# Fitting a minibinder to the helical surface of TraB

The surface this binder covers is built mostly from helices. Leucine, isoleucine, methionine and phenylalanine form a nonpolar patch, with polar and charged side chains around it. It belongs to the conjugal transfer protein TraB from an unclassified Streptomyces, and the binder is a helical protein of 68 residues. All structures and binding effects here are computed rather than measured, so they may be mistaken.

Target sequence: MTELEPYVPAGLPERSGGRLSFLSLAGRITTLTGAALALKEGLWMLRRRMEKDADGLDRLAEQCGTAEVEPRFTALMTDAASALRAVAEASGELAGAADSMEADARAFGDAHEAEYRGVYEAVKASGVQQAKPGFYETR

Starting binder: MSRRERRRRRRRRQRNRLIRRLRRLASSTPNPLLRELFEILIEFAELYGDSDEILDMIEATVKRFEGQ

Here is the predicted structure of the unmutated complex.
Amino acid sequence: MTELEPYVPAGLPERSGGRLSFLSLAGRITTLTGAALALKEGLWMLRRRMEKDADGLDRLAEQCGTAEVEPRFTALMTDAASALRAVAEASGELAGAADSMEADARAFGDAHEAEYRGVYEAVKASGVQQAKPGFYETR
Amino acid sequence: MSRRERRRRRRRRQRNRLIRRLRRLASSTPNPLLRELFEILIEFAELYGDSDEILDMIEATVKRFEGQ
Repeated sequence: MTELEPYVPAGLPERSGGRLSFLSLAGRITTLTGAALALKEGLWMLRRRMEKDADGLDRLAEQCGTAEVEPRFTALMTDAASALRAVAEASGELAGAADSMEADARAFGDAHEAEYRGVYEAVKASGVQQAKPGFYETR
Repeated sequence: MSRRERRRRRRRRQRNRLIRRLRRLASSTPNPLLRELFEILIEFAELYGDSDEILDMIEATVKRFEGQ
């Protein structure tokens, strides 16, 4: 008669820490997902803000040109607008990277939950003492 | 030296290589969110080292960051 311990896939923490390790890892994944989302949203907002400010500088440069303000000031405004648009473009690229990180975190979170569900089912099945032969019968 | 033992040994070598690569990535990035991702993936390799699917997911992610 095998009084076998419940089967647990290799790499799982010991019983005393197993549930806490699953919960802490799930928590870290959730926190990472939220942080990546917040970063993505902040970078999109930065992009919008920089584009708005660049448009404002271009409008100001146009107004100063009409009022015959010294040309070096309008050139500085145009140069500043160009720099702000470069920041906006970089912010958009970084937002894309944050989006990819969020997707990765979600994919590993899903894998973690699926593996936890599989471990739960294996432990439940290892309780074969239920004595239902057809349940564990080689199918 | 059964086939099952050879497969298990091959997976352990892959897992160990992935953990080394993940540690390099974690130590070389200034981005704290990426560092946390890599540390989480090290935990995944430790916990799920017998799952070819999870090791393949980890390797795909590692290759993406090493290709930068």

The binder meets TraB with its second and third helices and the loop between them. Each design mutates the running best, initially the starting binder, and is compared with it.

## Design 1: E36->K/E46->K

In helix 2, binder E36 forms a salt bridge with target R28, while E46 has no lasting contact. What happens when both charges are reversed?

Prediction: The pair is expected to hurt greatly, and no reliable bound arrangement emerges. Lysine facing R28 would plausibly turn attraction into repulsion, although E46->K may contribute too.

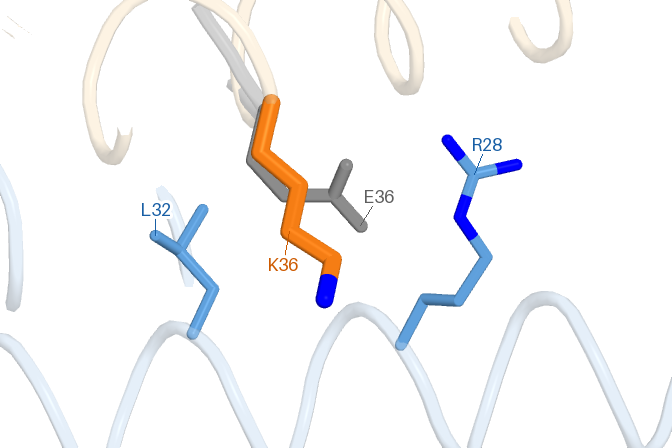
E36->K is overlaid on the earlier pose near target R28 and L32, with the old side chain gray, the new one orange and target residues blue. Here and below, any dashes link polar atoms that lie close in one sampled model; a bond that most other predictions lack is treated as absent in the text.

## Design 2: E36->D/L47->Q

Binder E36 pairs with target R28, and L47, further along helix 2, rests against target P13. How do a shorter acid and a polar amide fare?

Prediction: Predicted binding is sharply reduced, leaving the binder's placement uncertain. Aspartate may fall short of R28, or glutamine may suit the nonpolar contact poorly.

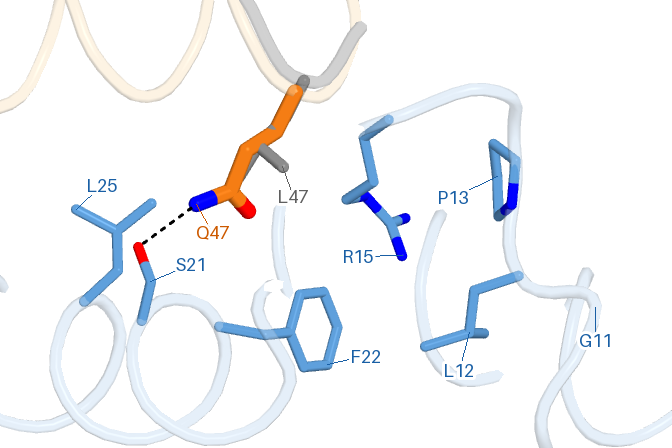
L47->Q is shown with nearby target residues including P13, S21, F22 and L25.

## Design 3: F44->L/Y48->F

Binder F44, in helix 2, contacts target L25, I29, F108 and H112. Loop residue Y48 hydrogen-bonds to target H112 and lies against E115. What follows from shrinking the first and removing the second's hydroxyl?

Prediction: The mutations are expected to hurt badly, with no trustworthy pose to inspect. A lost hydrogen bond, looser packing or both could be responsible.

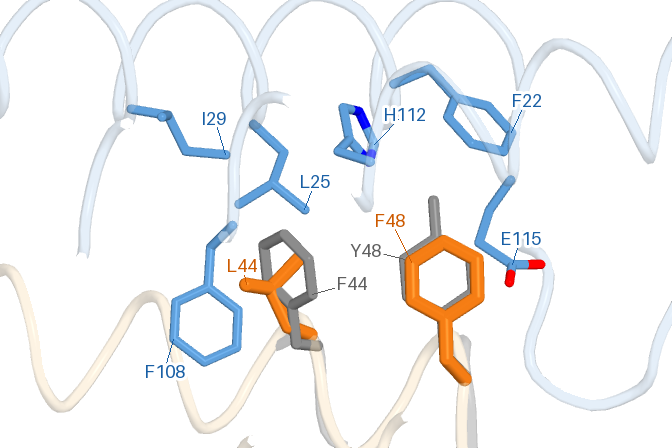
F44->L/Y48->F is overlaid on the earlier pose near target L25, I29, F108, H112 and E115.

## Design 4: L47->R/R64->G

Binder L47 touches target P13, and R64 in helix 3 forms a salt bridge with target D104. What if one position gains a charge and the other loses its side chain?

Prediction: Predicted binding is greatly reduced, and the complex is poorly defined. Glycine cannot keep the salt bridge and may loosen the helix, while arginine may be a poor substitute for leucine.

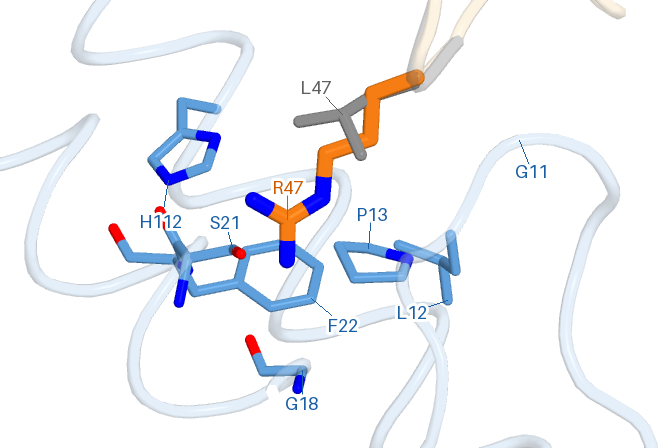
L47->R is overlaid on the earlier pose near target P13, S21, F22 and H112.

## Design 5: Y48->H

Binder Y48 leans on target H112 and E115, hydrogen-bonding to the former. Can a smaller polar ring do its job?

Prediction: Histidine is expected to hurt, so the starting binder remains the running best. H48 keeps a hydrogen bond to H112 and touches target F22 and E115. It no longer packs against H112, which may matter in this setting.

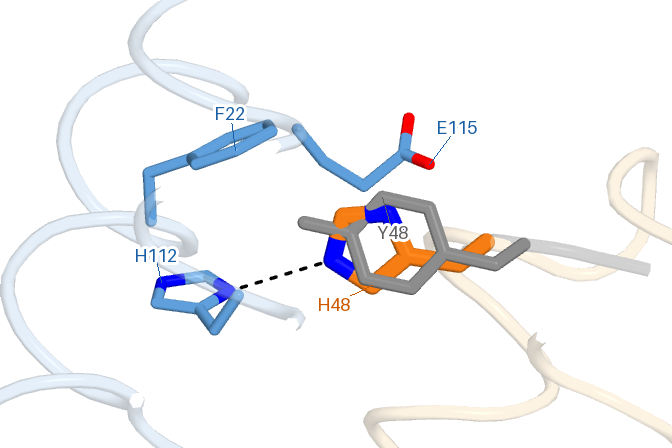
Y48->H is shown beside target F22, H112 and E115.

## Design 6: L37->F

Binder L37, in helix 2, touches target L32. What does a larger, aromatic side chain do here?

Prediction: Predicted binding is improved, and this becomes the running best. F37 keeps L32 and also reaches target M101, D104, A105 and F108. The ring probably fills space between the target's helices that leucine leaves open.

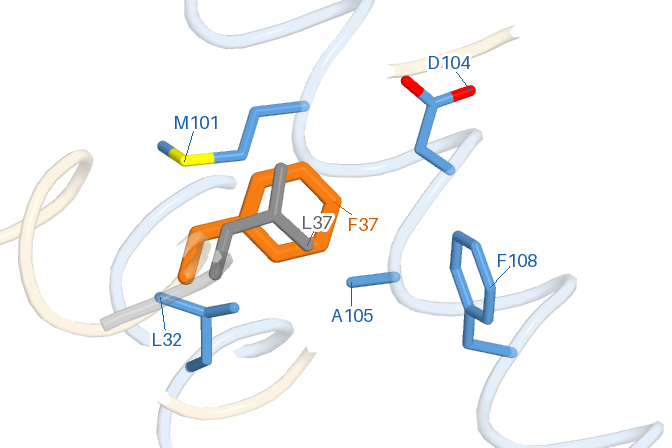
L37->F is shown among target L32, M101, D104, A105 and F108.

## Design 7: L41->N/M57->L

Binder L41 in helix 2 meets target F108, and M57 in helix 3 covers target A107, F108 and A111. How does this patch respond to an amide and a branched side chain?

Prediction: The pair is expected to hurt severely, and the binder cannot be placed reliably. Burying polar asparagine against F108 is a plausible cost, though leucine may also lack methionine's reach.

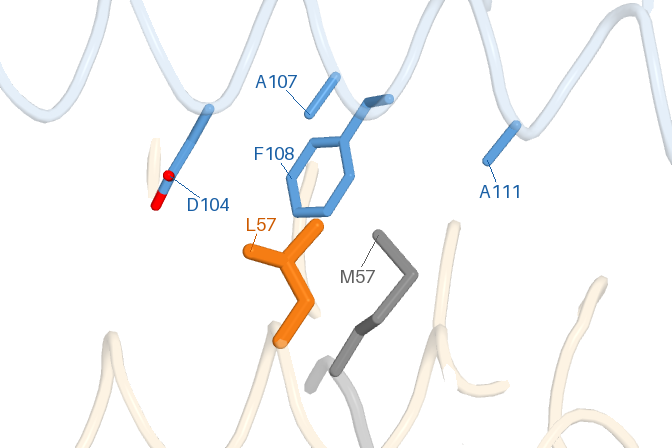
M57->L is shown beside target D104, A107, F108 and A111.

## Design 8: F44->L/E53->T

Binder F44 sits among target L25, I29, F108 and H112, while E53 in helix 3 has no stable partner. What comes of making both smaller?

Prediction: Together they are expected to help, and both are carried forward. L44 retains L25, F108 and H112, and T53 grazes target E115. Binder Y48 gains a hydrogen bond to the H112 backbone and binder S51 gains one to E115, while F37 loses target A105.

The loop may settle better with less bulk nearby, or with less negative charge near E115. Design 3 also contains F44->L, so its effect should not be judged apart from the surrounding sequence.

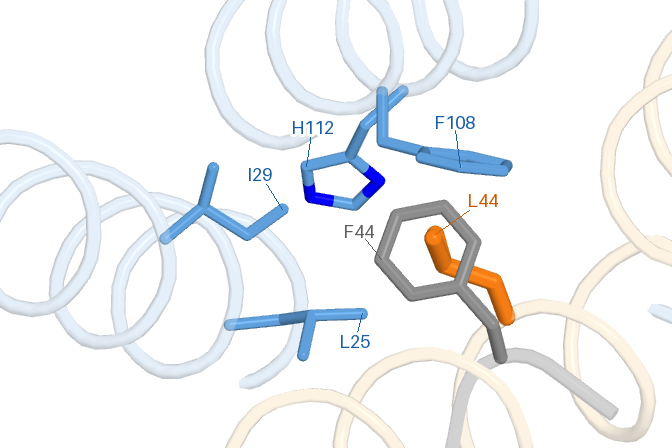
F44->L is shown among target L25, I29, F108 and H112.

## Design 9: L34->N/L47->M

In helix 2, binder L34 rests on target M101, and L47 now only brushes target L25 and H112. What do asparagine and methionine bring?

Prediction: Predicted binding is improved, giving a new running best. M47 settles against target S21, L25 and H112, whereas N34 hardly reaches M101 and binder L33 loses it. Methionine's long, flexible side chain is the likelier source of the gain, but neither mutation is tested alone.

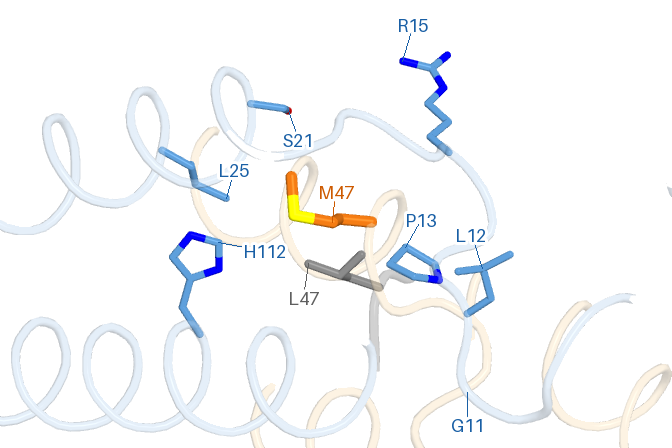
L47->M is shown with target residues including P13, S21, L25 and H112.

## Design 10: Y48->H

Binder Y48 now hydrogen-bonds to both the backbone and side chain of target H112, and packs against H112 and E115. How does histidine fare in these surroundings?

Prediction: Predicted binding is essentially unchanged, and tyrosine stays. H48 keeps the side-chain hydrogen bond and the E115 contact. Binder L44 gains target I29 and binder S51 packs against E115, perhaps offsetting the kind of cost seen in design 5.

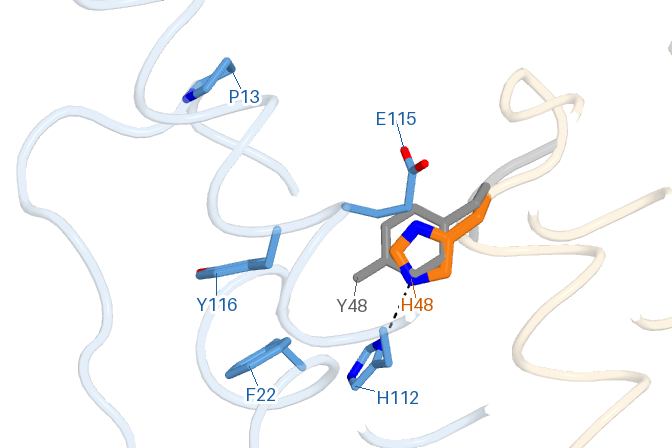
Y48->H is shown near target P13, F22, H112, E115 and Y116.

## Design 11: R12->G/Y48->H

Binder R12, in helix 1, has no persistent target contact, while Y48 engages target H112 and E115. Does glycine at the first alter the response to histidine at the second?

Prediction: Little change is expected, and the running best stands. H48 behaves as in design 10, and L44 again reaches target I29. G12 makes no steady contact either, which probably explains its tolerance.

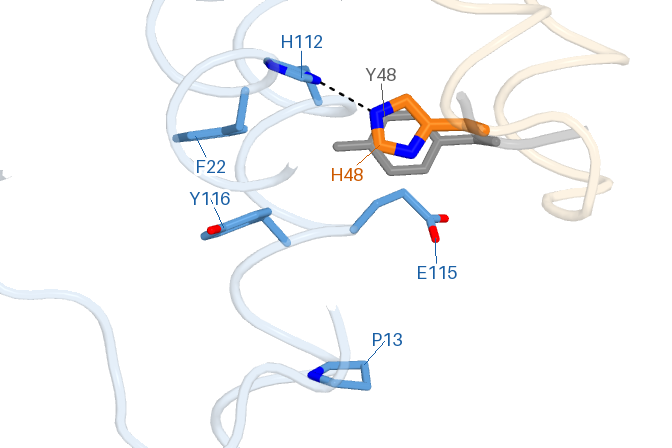
Y48->H in this pair is shown with target F22, H112, E115 and Y116.

## Design 12: D50->Q/R64->K

Binder D50 lies in the loop without a regular target partner, and R64 pairs with target D104. What happens with a neutral amide and a different positive side chain?

Prediction: Predicted binding stays about level, so neither is kept. K64 preserves the salt bridge and adds a hydrogen bond to target S100. Positive charge may be the main requirement here.

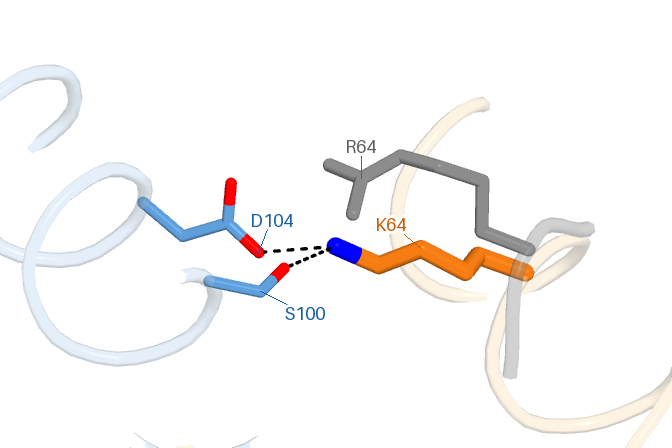
R64->K is shown beside target S100 and D104.

## Design 13: I58->W

Binder I58, in helix 3, contacts target F108. What does a large aromatic ring do at this position?

Prediction: Tryptophan is expected to hurt greatly. W58 still touches F108, but the binder shifts and its M47 loses target L25. Unlike position 37, this site seems to have no room for extra bulk.

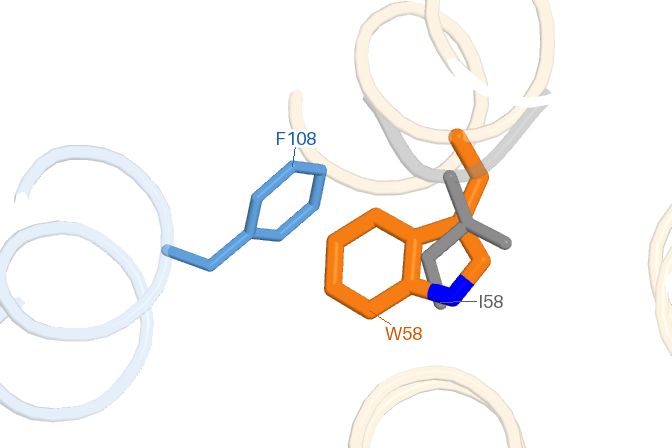
I58->W is shown beside target F108.

## Design 14: T61->V

Binder T61, also in helix 3, lies against target F108. Does exchanging its hydroxyl for a methyl group matter?

Prediction: Predicted binding is about unchanged, and threonine stays. V61 makes the same contact, suggesting that the small, branched shape matters more than polarity.

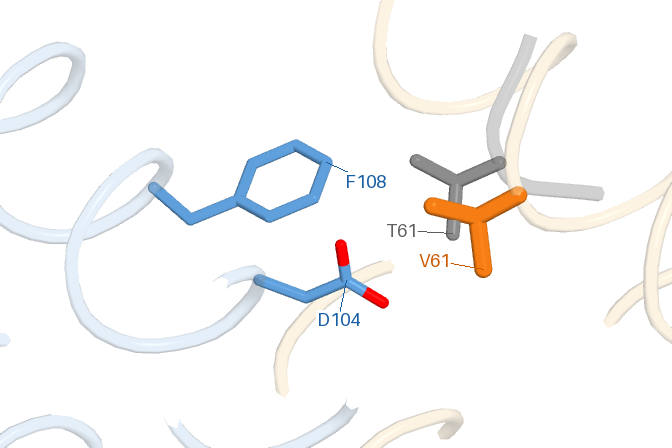
T61->V is shown beside target D104 and F108.

## Design 15: M47->H

Binder M47 spans target S21, L25 and H112. How does a polar ring compare?

Prediction: Predicted binding is reduced, so methionine remains. H47 hydrogen-bonds to S21 but gives up the packing, and binder Y48 loses its bond to the H112 backbone. The new polar contact apparently cannot repay those losses.

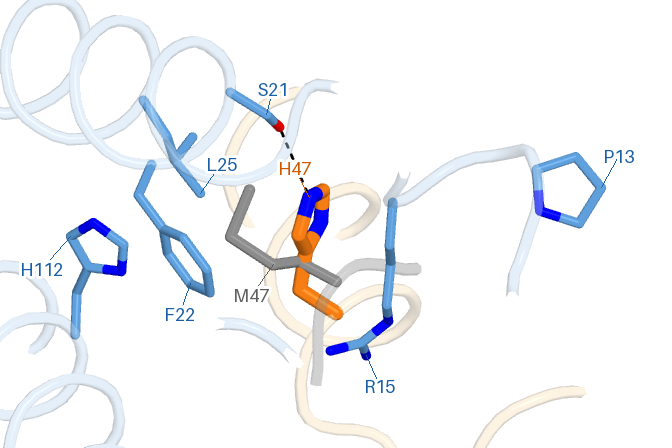
M47->H is shown with target residues including S21, F22, L25 and H112.

## Design 16: Y48->H/R64->K

Binder Y48 engages target H112 and E115, and R64 bridges to target D104. What results when histidine and lysine replace them together?

Prediction: The pair is expected to make little difference and is not adopted. H48 loses the backbone hydrogen bond but keeps the other contacts, and K64 bonds to target S100 and D104. Binder L33, L44 and S51 gain packing against target A36, I29 and E115, respectively. Gains and losses may roughly cancel.

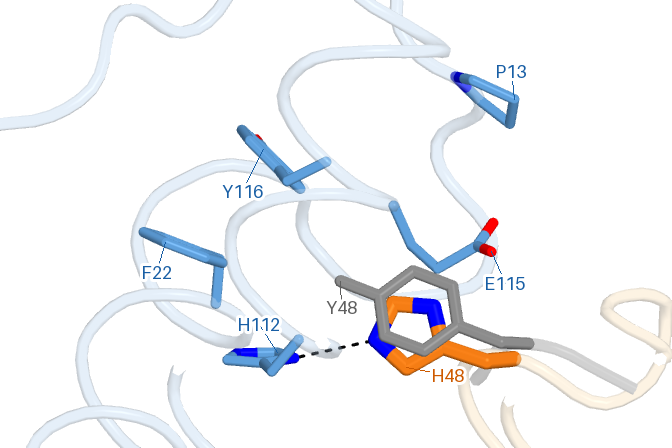
Y48->H is shown among target P13, F22, H112, E115 and Y116.

## What TraB asks of a binder

The overall best is design 9, carrying L34->N/L37->F/F44->L/L47->M/E53->T. Its predicted binding is greatly improved over the start, and its interface is modelled with confidence.

Final binder: MSRRERRRRRRRRQRNRLIRRLRRLASSTPNPLNREFFEILIELAEMYGDSDTILDMIEATVKRFEGQ

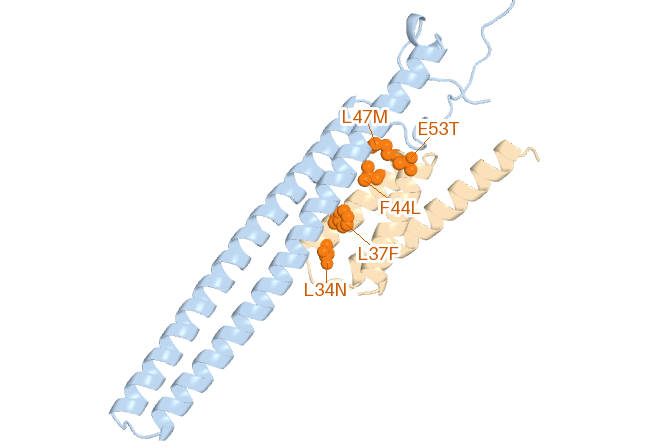
The final complex shows the target in pale blue and the binder in pale orange, with side chains that differ from the start as orange spheres.

The predictions favor a closely fitted nonpolar core over target L25, L32 and F108. On the binder, that means phenylalanine at 37, aliphatic side chains at 40, 41, 44 and 58, methionine at 47 and 57, and a small branched residue at 61.

Around that core, they favor glutamate at 36 facing target R28, arginine or lysine at 64 facing target D104, and a loop whose residues 48 and 51 hydrogen-bond to target H112 and E115. Tyrosine is the safer choice at 48, since histidine matches it only in the later setting.

The clearest things to avoid are tryptophan at 58 and histidine at 47. Paired mutations also argue, less directly, against other polar residues at 41 or 47, against reversing or shortening the acid at 36, and against removing the charge at 64 or the hydrogen-bonding group at 48.